Scientist: The target is the bacterial protein LicR_1, or possibly one domain of it: MLDKYFDASHFRIVEGEIDQQTLFKTLCDQLHEEGFVDAAFLDSVIEREAIVSTLLGDGIALPHALGLLAKKTVVYTVLAPQGIAWGDETAHVIFLLAISKSEYEEAMTIYDIFVTFLRETRHDAPLRMSEFYAI

The starting binder is a nanobody, numbered sequentially along its chain: QLQLVETGGGLVKPGGSLRLSCVVSGFPPMLFIMAWVRQAPGKELEWVSSIDQMDVKTYYEDSVKGRFTISTDNAKNTLYLQMSSLKPEDTAVYYCARPAGYSPSGEFSHWGQGTQVTVSS

In silico complex, binder last:
């Protein structure tokens, strides 16, 4: 069952090599064209990640902008079976968070969805997300 | 299961230092505002400090500014409170907590069992 904030047009499987900066540009440019974020969003995501990594562990990263700079809320999911370098670690599941700060309840809803998902998928999140979106 | 486990309390002389730790399991603390609160004997809960990792901001109650520092280690899902220049009035049970909403000092929805800090000669 697709959630309000997760949809197939915001989902990619990256099977080749890509670096983090190129990934951020690719995703943020699409969100900008679609009206979810302003042009400043990409630079804010890069800046936020450079302060302290958004990698949670188990290969899951949650990149986002300082101040939650989205106009409309969406989560962009990336599965990277071969991994994407993330500092001196590796990310295999990336959730780029575009969250509207003015919609406080939606931010809390997204966080609760993530908590539930992470508890249920653990180490096989790439496979579980691929199966989820294929429906 | 959501759990918050505080450690690092103890007995310390006035002017001393302690570092409290809170190990978080069942949710990623990066997504939430995380807080330290305390309760002195016979008193109500008092908010001490919060950290918002999504916005990379920290907040402090006036009486602890300059003496306490909140921080995290995301690789370990651990929240810290570094306490310096401790005073007898800092004596309390300290809890780490998750606020109910996106507010640095609002109502709390989850907290741990607490760790005792005693500042005494």
């Amino acid at each position: 069952m697709l959630d309000k904030y997760f949809d197939a047009s915001h989902f990619r499987i990256v099977e080749g090599e890509i670096d983090q900066q190129t990934l951020f540009k690719t995703l943020c440019d699409q969100l900008h064209e679609e009206g979810f974020v302003d042009a400043a969003f990409l630079d804010s995501v890069i800046e936020r990640e450079a302060i302290v990594s958004t990698l949670l562990g188990d290969g899951i990263a949650l990149p986002h902008a300082l101040g939650l700079l989205a106009k409309k809320t969406v989560v962009y999911t990336v599965l990277a079976p071969q991994g994407i370098a993330w500092g001196d670690e590796t990310a295999h599941v990336i959730f780029l968070l575009a969250i509207s700060k003015s919609e406080y309840e939606e931010a809390m809803t997204i966080y609760d969805i993530f908590v539930t998902f992470l508890r249920e998928t653990r180490h096989d999140a790439p496979l579980r997300m691929s199966e989820f979106y294929a429906i | 299961q959501l759990q918050l486990v505080e450690t690092g309390g103890g007995l310390v002389k006035p002017g001393g230092s302690l570092r409290l730790s809170c190990v978080v399991s069942g949710f990623p603390p990066m997504l939430f505002i995380m807080a330290w609160v305390r309760q002195a004997p016979g008193k109500e809960l008092e908010w001490v400090s919060s950290i918002d990792q999504m916005d990379v901001k920290t907040y402090y109650e006036d009486s602890v500014k300059g003496r306490f520092t909140i921080s995290t280690d995301n690789a370990k899902n651990t929240l810290y409170l570094q306490m310096s220049s401790l005073k007898p009035e800092d004596t309390a049970v300290y809890y780490c907590a998750r606020p109910a909403g996106y507010s640095p000092s609002g109502e709390f929805s989850h907290w741990g069992q607490g760790t005792q800090v005693t500042v005494s000669s």

How does it sit?

Colleague: Every structure and binding outcome here comes from computation rather than experiment. In CDR1, Pro28 and Met30 rest against target Leu56, with Met30 also reaching target Thr54. Binder Leu31 and Phe32 meet target Tyr111, and Leu31 also touches target Leu62.

In CDR2, the backbones of Gln53 and Met54 hydrogen-bond to target Arg48 and His64 respectively, and Asp55 bonds to the backbone of target Gly67. Binder Met54 lies against target His64 and Leu68, and binder Val56 against target Arg48, Ile51 and Leu66. In CDR3, Tyr102 contacts target Leu68 and Tyr104. Each step edits the best design so far, the reference.

Scientist: Would you expect Phe27Ile, Phe32Val, Val56Asp and Ser103Val to help it engage the target?

Colleague: No, they should hinder engagement. The variant cannot be placed reliably, but plausibly Val32 loses the ring contact with target Tyr111, while Asp56 brings charge beside nonpolar target Ile51 and Leu66.

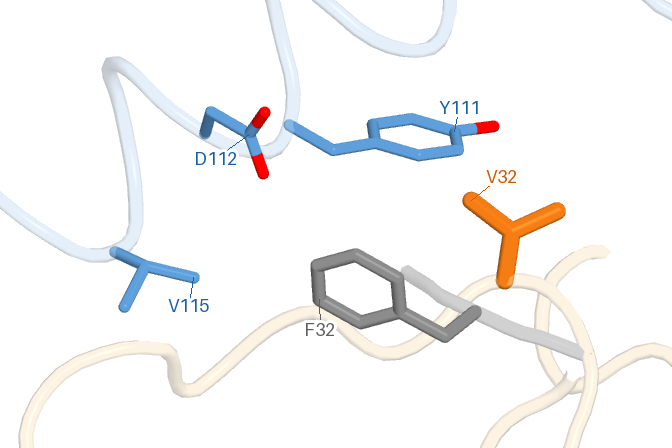
Phe32Val is overlaid on the earlier pose, old side chain gray and new orange, with target Tyr111, Asp112 and Val115 in blue. These views use one predicted model apiece and draw its polar contacts as dashes; the text counts only contacts that most of the models share.

Scientist: Which way do Met30Arg, Phe32Tyr, Lys57Ala and Ser103Asp shift affinity?

Colleague: Neither way; predicted affinity is about the same, so the reference stays. The pose differs, however. Binder Tyr32 now meets target Gln30 and hydrogen-bonds to target Glu34, while the other edited residues find no steady partner.

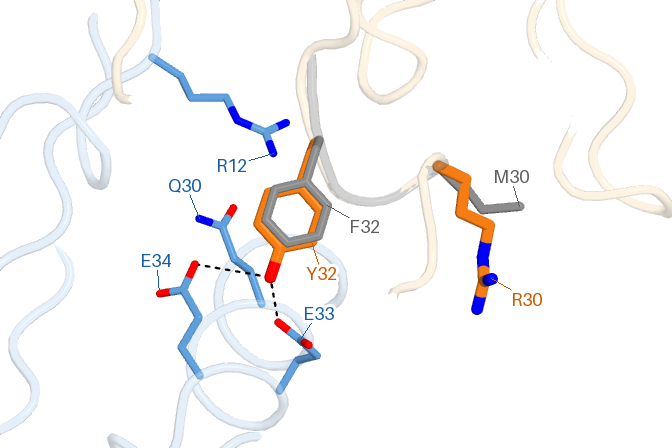
Phe32Tyr and Met30Arg appear with target Arg12, Gln30, Glu33 and Glu34, the old binder overlaid on the new pose.

Scientist: I need a binder at least as good as the reference. Does Met54Leu with Gly101Trp clear that bar?

Colleague: No, it is predicted to fall short, and its pose is uncertain. Branched leucine may fit against target His64 less well than flexible methionine, or tryptophan may crowd target Tyr104.

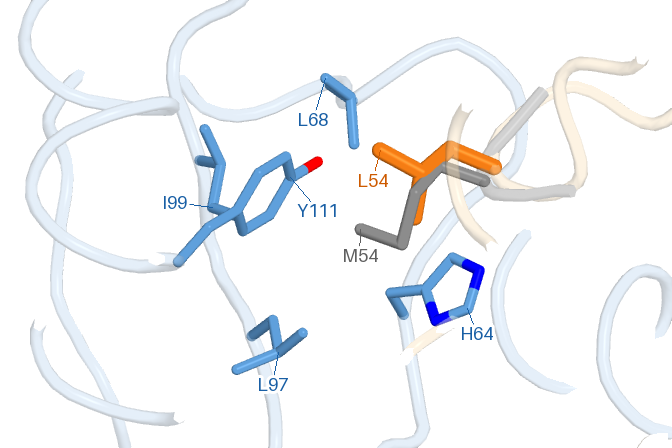
Met54Leu is overlaid on the earlier pose near target His64, Leu68 and Leu97.

Scientist: Briefly: Phe27Trp, Phe32Val, Tyr102Phe, Ser103Leu and binding?

Colleague: They impair predicted binding, leaving no dependable pose. Valine again removes the ring that meets target Tyr111, though the added bulk or the lost hydroxyl at binder position 102 could also matter.

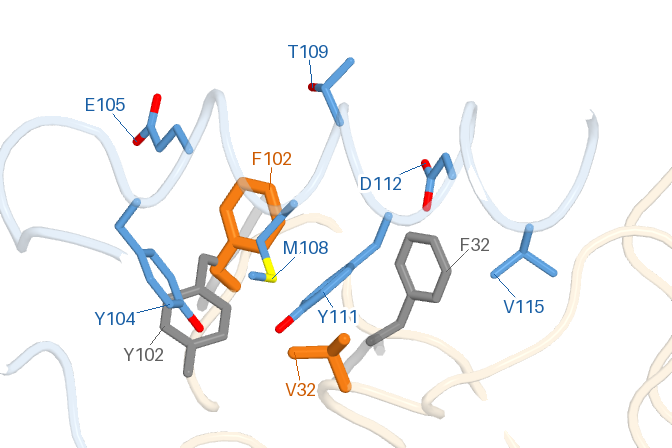
Tyr102Phe and Phe32Val appear with target Tyr104, Met108, Tyr111 and Asp112.

Scientist: Would you expect Pro28Ile, Met30Arg, Phe32Tyr and Ser103Asp to help?

Colleague: Yes, they are predicted to help greatly, and this becomes the reference. The pose shifts. Ile28 leaves target Leu56 for target Asp112 and Val115. Arg30 keeps methionine's contact with target Leu56 and adds hydrogen bonds to the backbone of target Ser53 and Leu55, which suits a long chain tipped with donors. Tyr32 moves from target Tyr111 to Asp112, while binder Asp103 has no steady partner.

Elsewhere, binder Leu31 gains target Asp112, and the binder's Met54 backbone bonds to target Arg48, although CDR2 loses packing against target Leu66 and Leu68. The similar earlier step includes Lys57Ala and lacks Pro28Ile, so gaining Ile28, keeping Lys57, or both seem important.

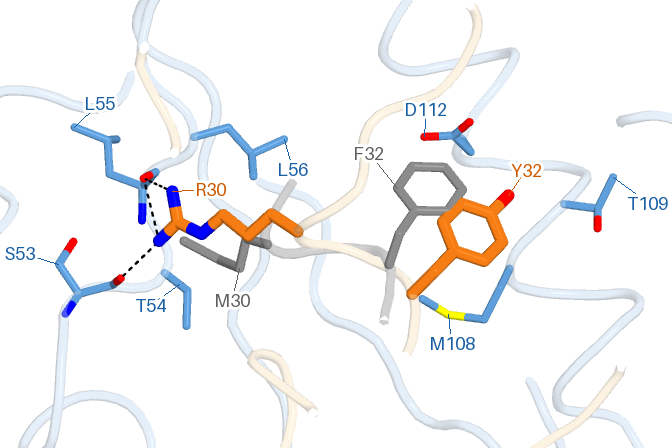
Met30Arg and Phe32Tyr appear with target Ser53, Leu55, Leu56 and Asp112.

Scientist: Predict how Met54Glu with Gly101Met shifts affinity.

Colleague: Downward; expected affinity drops sharply. No clear pose emerges. Glutamate may bury a charge where methionine lies against target His64, and binder position 101 may lack room for a side chain.

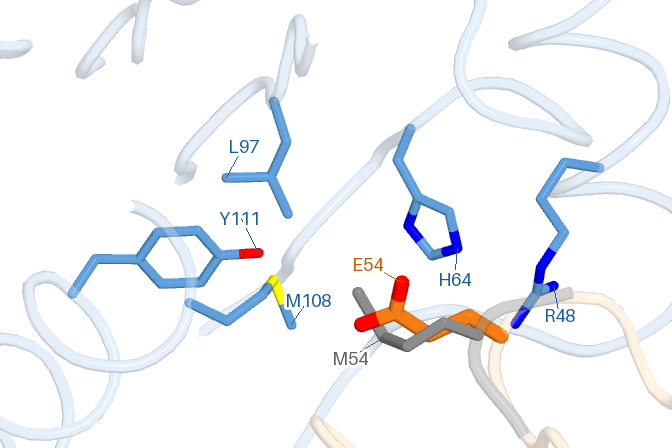
Met54Glu is overlaid on the earlier pose near target Arg48, His64 and Leu97.

Scientist: Does Tyr32Leu with Ile33Phe at least match the reference?

Colleague: No, it is predicted to fall far short, with its placement unresolved. Leucine removes the ring and hydroxyl beside target Asp112, and phenylalanine may be too bulky where isoleucine only grazes target Tyr104.

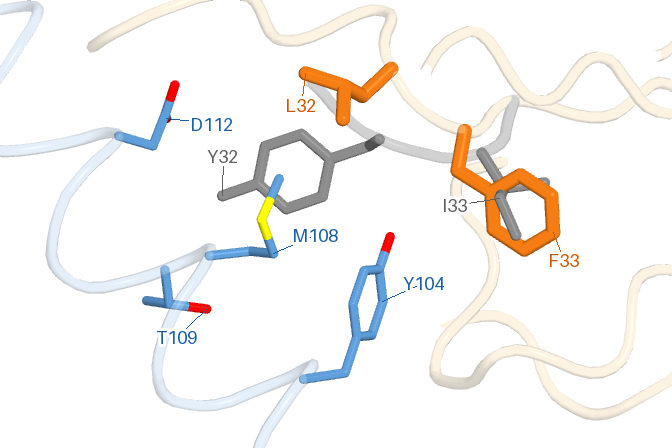
Tyr32Leu and Ile33Phe are overlaid on the earlier pose near target Tyr104, Met108 and Asp112.

Scientist: Briefly: Val56Leu, Tyr102Val and binding?

Colleague: They severely impair modelled binding and give no trustworthy pose. Valine probably cannot span target Leu68 and Tyr104 as tyrosine does, and the longer leucine may fit poorly against target Arg48 and Ile51.

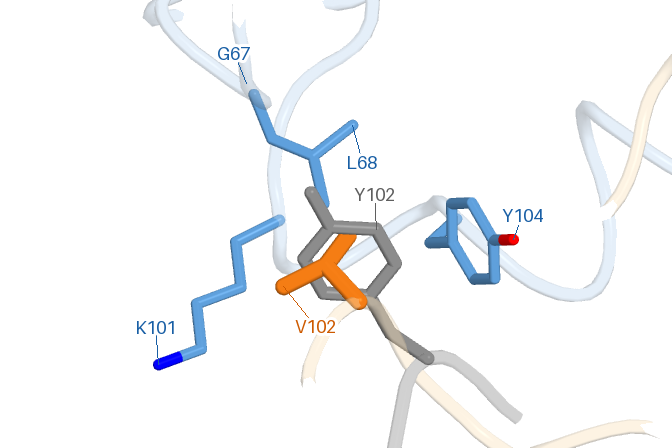
Tyr102Val appears with target Gly67, Leu68, Lys101 and Tyr104.

Scientist: Would Phe27Arg, Arg30Phe, Ile33Val and Tyr102Met help engagement?

Colleague: No, they are expected to hinder it greatly. The pose is unsettled, but phenylalanine cannot supply arginine's hydrogen bonds to the target backbone, and methionine lacks the flat ring that meets target Leu68 and Tyr104.

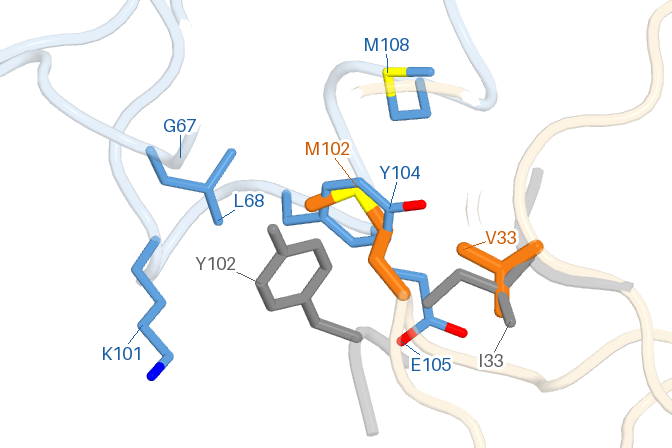
Tyr102Met and Ile33Val are overlaid on the earlier pose near target Leu68, Tyr104 and Met108.

Scientist: Which way does affinity move with Ile28Arg, Leu31Asn, Tyr32His and Met54Val?

Colleague: Steeply downward in the prediction, with no reliable placement. Polar residues replace the hydrocarbon against target Val115 and Tyr111, and valine shortens the side chain beside target His64. Any of these could contribute.

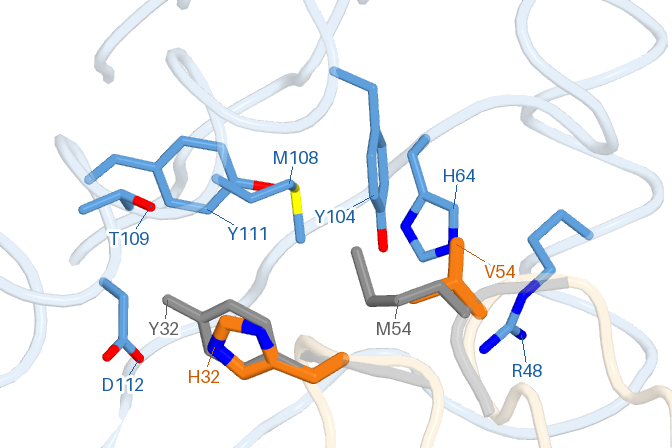
Met54Val and Tyr32His are overlaid on the earlier pose near target Arg48, His64 and Asp112.

Scientist: Does Ile28Pro with Arg30Leu clear the bar set by the reference?

Colleague: No, its predicted binding falls far short. The pose shifts, and Pro28 only brushes target Leu56 and Val115. Leu30 nestles against target Thr54, Leu56 and Leu62 but lacks arginine's hydrogen bonds. Binder Leu31 also loses target Asp112, and binder Met54 its bond to target Arg48. Extra nonpolar contact apparently does not compensate.

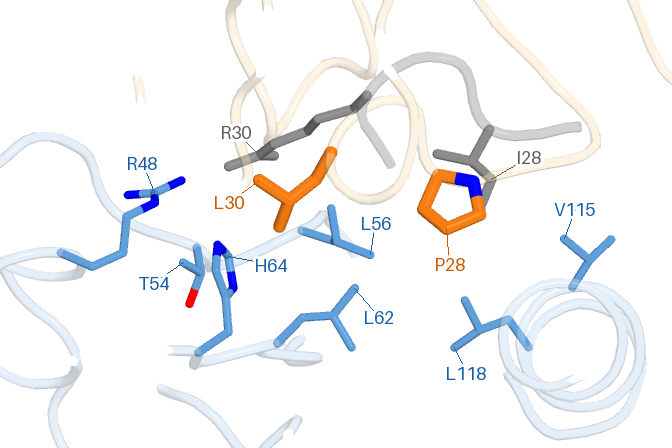
Arg30Leu and Ile28Pro appear with target Thr54, Leu56, Leu62 and Val115.

Scientist: In short, what do Arg30Ser, Tyr32Glu, Ile33Asp and Tyr102Val do to binding?

Colleague: They are predicted to impair it badly, and the binder finds no definite position. Serine and valine probably lack the reach of the residues they replace, and the new acids may repel target Glu105 and Asp112.

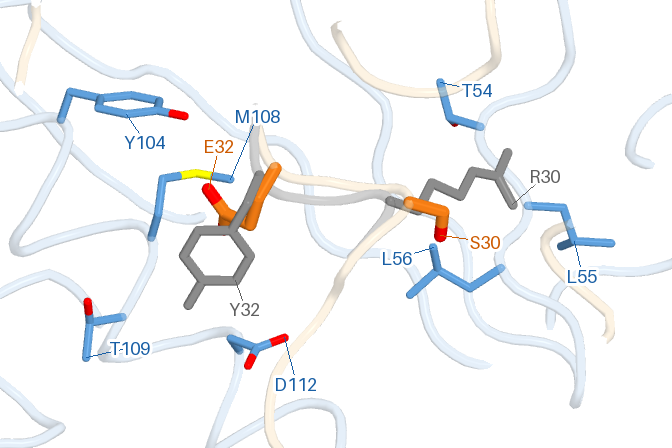
Tyr32Glu and Arg30Ser are overlaid on the earlier pose near target Leu55, Leu56 and Asp112.

Scientist: Would you expect Gly101Pro with Tyr102Asp to help?

Colleague: No, I would expect much poorer engagement. Without a credible pose, I can only infer that proline constrains CDR3, or that a small charged aspartate replaces the ring poorly against target Leu68 and Tyr104.

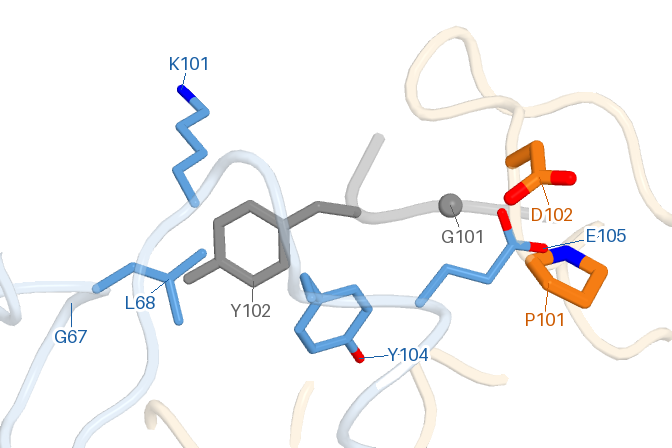
Tyr102Asp and Gly101Pro are overlaid on the earlier pose near target Leu68, Tyr104 and Glu105.

Scientist: Predict the direction for Ile28His with Met54Leu.

Colleague: Downward; computed affinity drops, and the binder moves. His28 hydrogen-bonds to target Glu33 instead of meeting target Asp112 and Val115. Leu54 leaves target Arg48 and His64 for target Arg12, Val14, Leu23 and Thr26, and binder Tyr32 loses target Asp112. The new contacts seem a poor exchange.

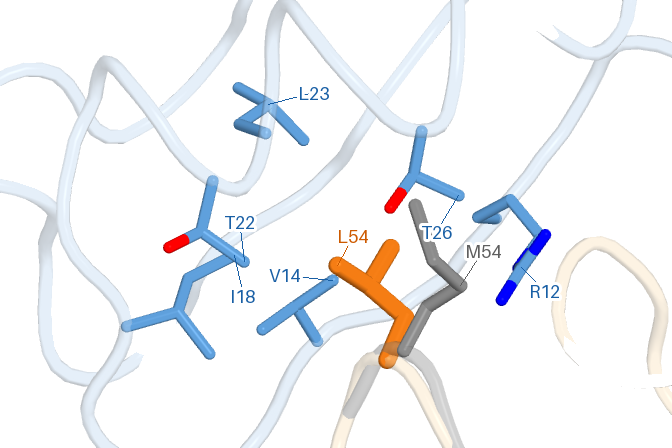
Met54Leu appears with target Arg12, Val14, Leu23 and Thr26, the old binder overlaid on the new pose.

Scientist: Is Arg30Lys with Gly101Asp at least as good as the reference?

Colleague: No, it is predicted to fall far below. Lys30 keeps target Leu56 and the bond to target Leu55 but loses the bond to target Ser53, perhaps because its tip is narrower. Asp101 only skims target Tyr104 and may be unwelcome near target Glu105. Binder Ile28 gains target Leu56, apparently not enough.

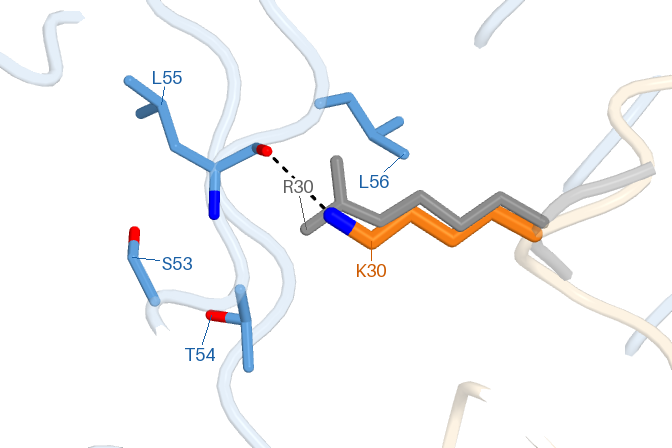
Arg30Lys appears with target Ser53, Thr54, Leu55 and Leu56.

Scientist: Briefly: Arg30Val, Asp55Asn and binding?

Colleague: They strongly impair predicted binding. Val30 still touches target Leu56 but forfeits the backbone hydrogen bonds, whereas Asn55 keeps the bond to target Gly67. That points toward losing arginine, though removing aspartate's charge may also count.

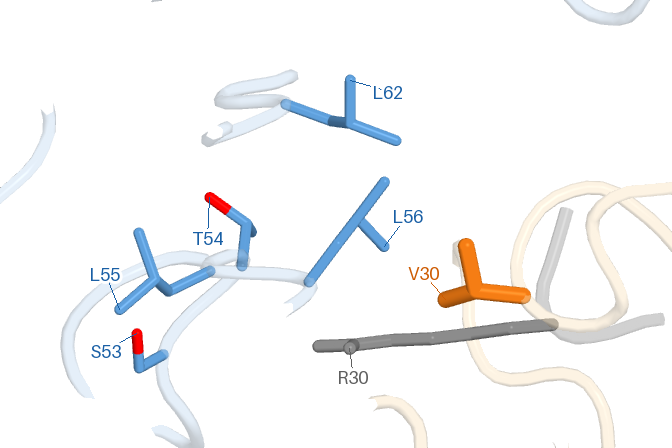
Arg30Val appears with target Ser53, Leu55, Leu56 and Leu62.

Scientist: Would Asp52Asn with Pro99Ala help the binder engage?

Colleague: Yes, they should help, and both are carried into a new reference. Neither position, in CDR2 and CDR3 respectively, steadily touches the target before or after, so contacts do not explain the predicted gain. An effect on loop shape is possible.

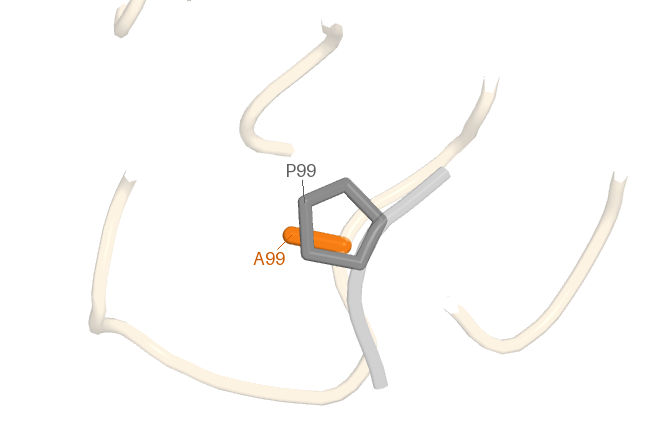
Pro99Ala appears with no target residue close enough to draw.

Scientist: Which way do Asp55Ile and Gly101Asp shift affinity?

Colleague: Downward; predicted affinity drops a long way, and the pose becomes uncertain. Isoleucine's side chain cannot hydrogen-bond to target Gly67, and Asp101 again brings an acid near target Glu105.

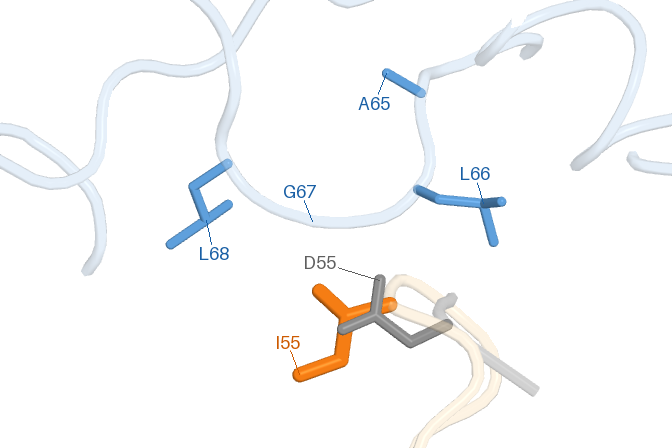
Asp55Ile appears with target Ala65, Leu66, Gly67 and Leu68.

Scientist: Which design is best overall?

Colleague: The one carrying Pro28Ile, Met30Arg, Phe32Tyr, Asp52Asn, Pro99Ala and Ser103Asp. It has a confidently modelled interface and far better predicted binding than the start: QLQLVETGGGLVKPGGSLRLSCVVSGFIPRLYIMAWVRQAPGKELEWVSSINQMDVKTYYEDSVKGRFTISTDNAKNTLYLQMSSLKPEDTAVYYCARAAGYDPSGEFSHWGQGTQVTVSS

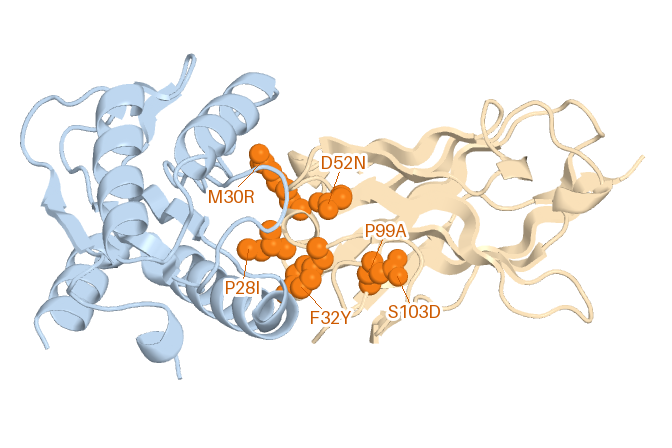
The final complex shows the target in pale blue and the binder in pale orange, with side chains that differ from the start as orange spheres.

Scientist: So what does this target want from a binder?

Colleague: The edits come in groups, so individual preferences are inferences. In CDR1, the predictions favor nonpolar Ile28 against target Val115 and Asp112, and nonpolar Leu31 against target Met108, Tyr111 and Asp112. They favor Tyr32, which hydrogen-bonds to target Asp112 in the final design, and Arg30, which bonds to the backbone of target Ser53 and Leu55 despite the like charge of target Arg48 nearby.

In CDR2, they favor backbone bonds from Gln53 and Met54 to target Arg48, flexible Met54 against target His64, polar Asp55 at target Gly67, and compact Val56 against target Arg48 and Ile51. In CDR3, they favor tiny Gly101 and aromatic Tyr102, the latter against target Leu68 and Tyr104. Binder Asn52 and Ala99 are favored as a pair, without steady contact.

On the binder, the predictions argue against replacing Arg30 or Met54 even with similar residues, removing the tyrosines at 32 and 102, enlarging Gly101, or adding acids facing target Glu105 and Asp112.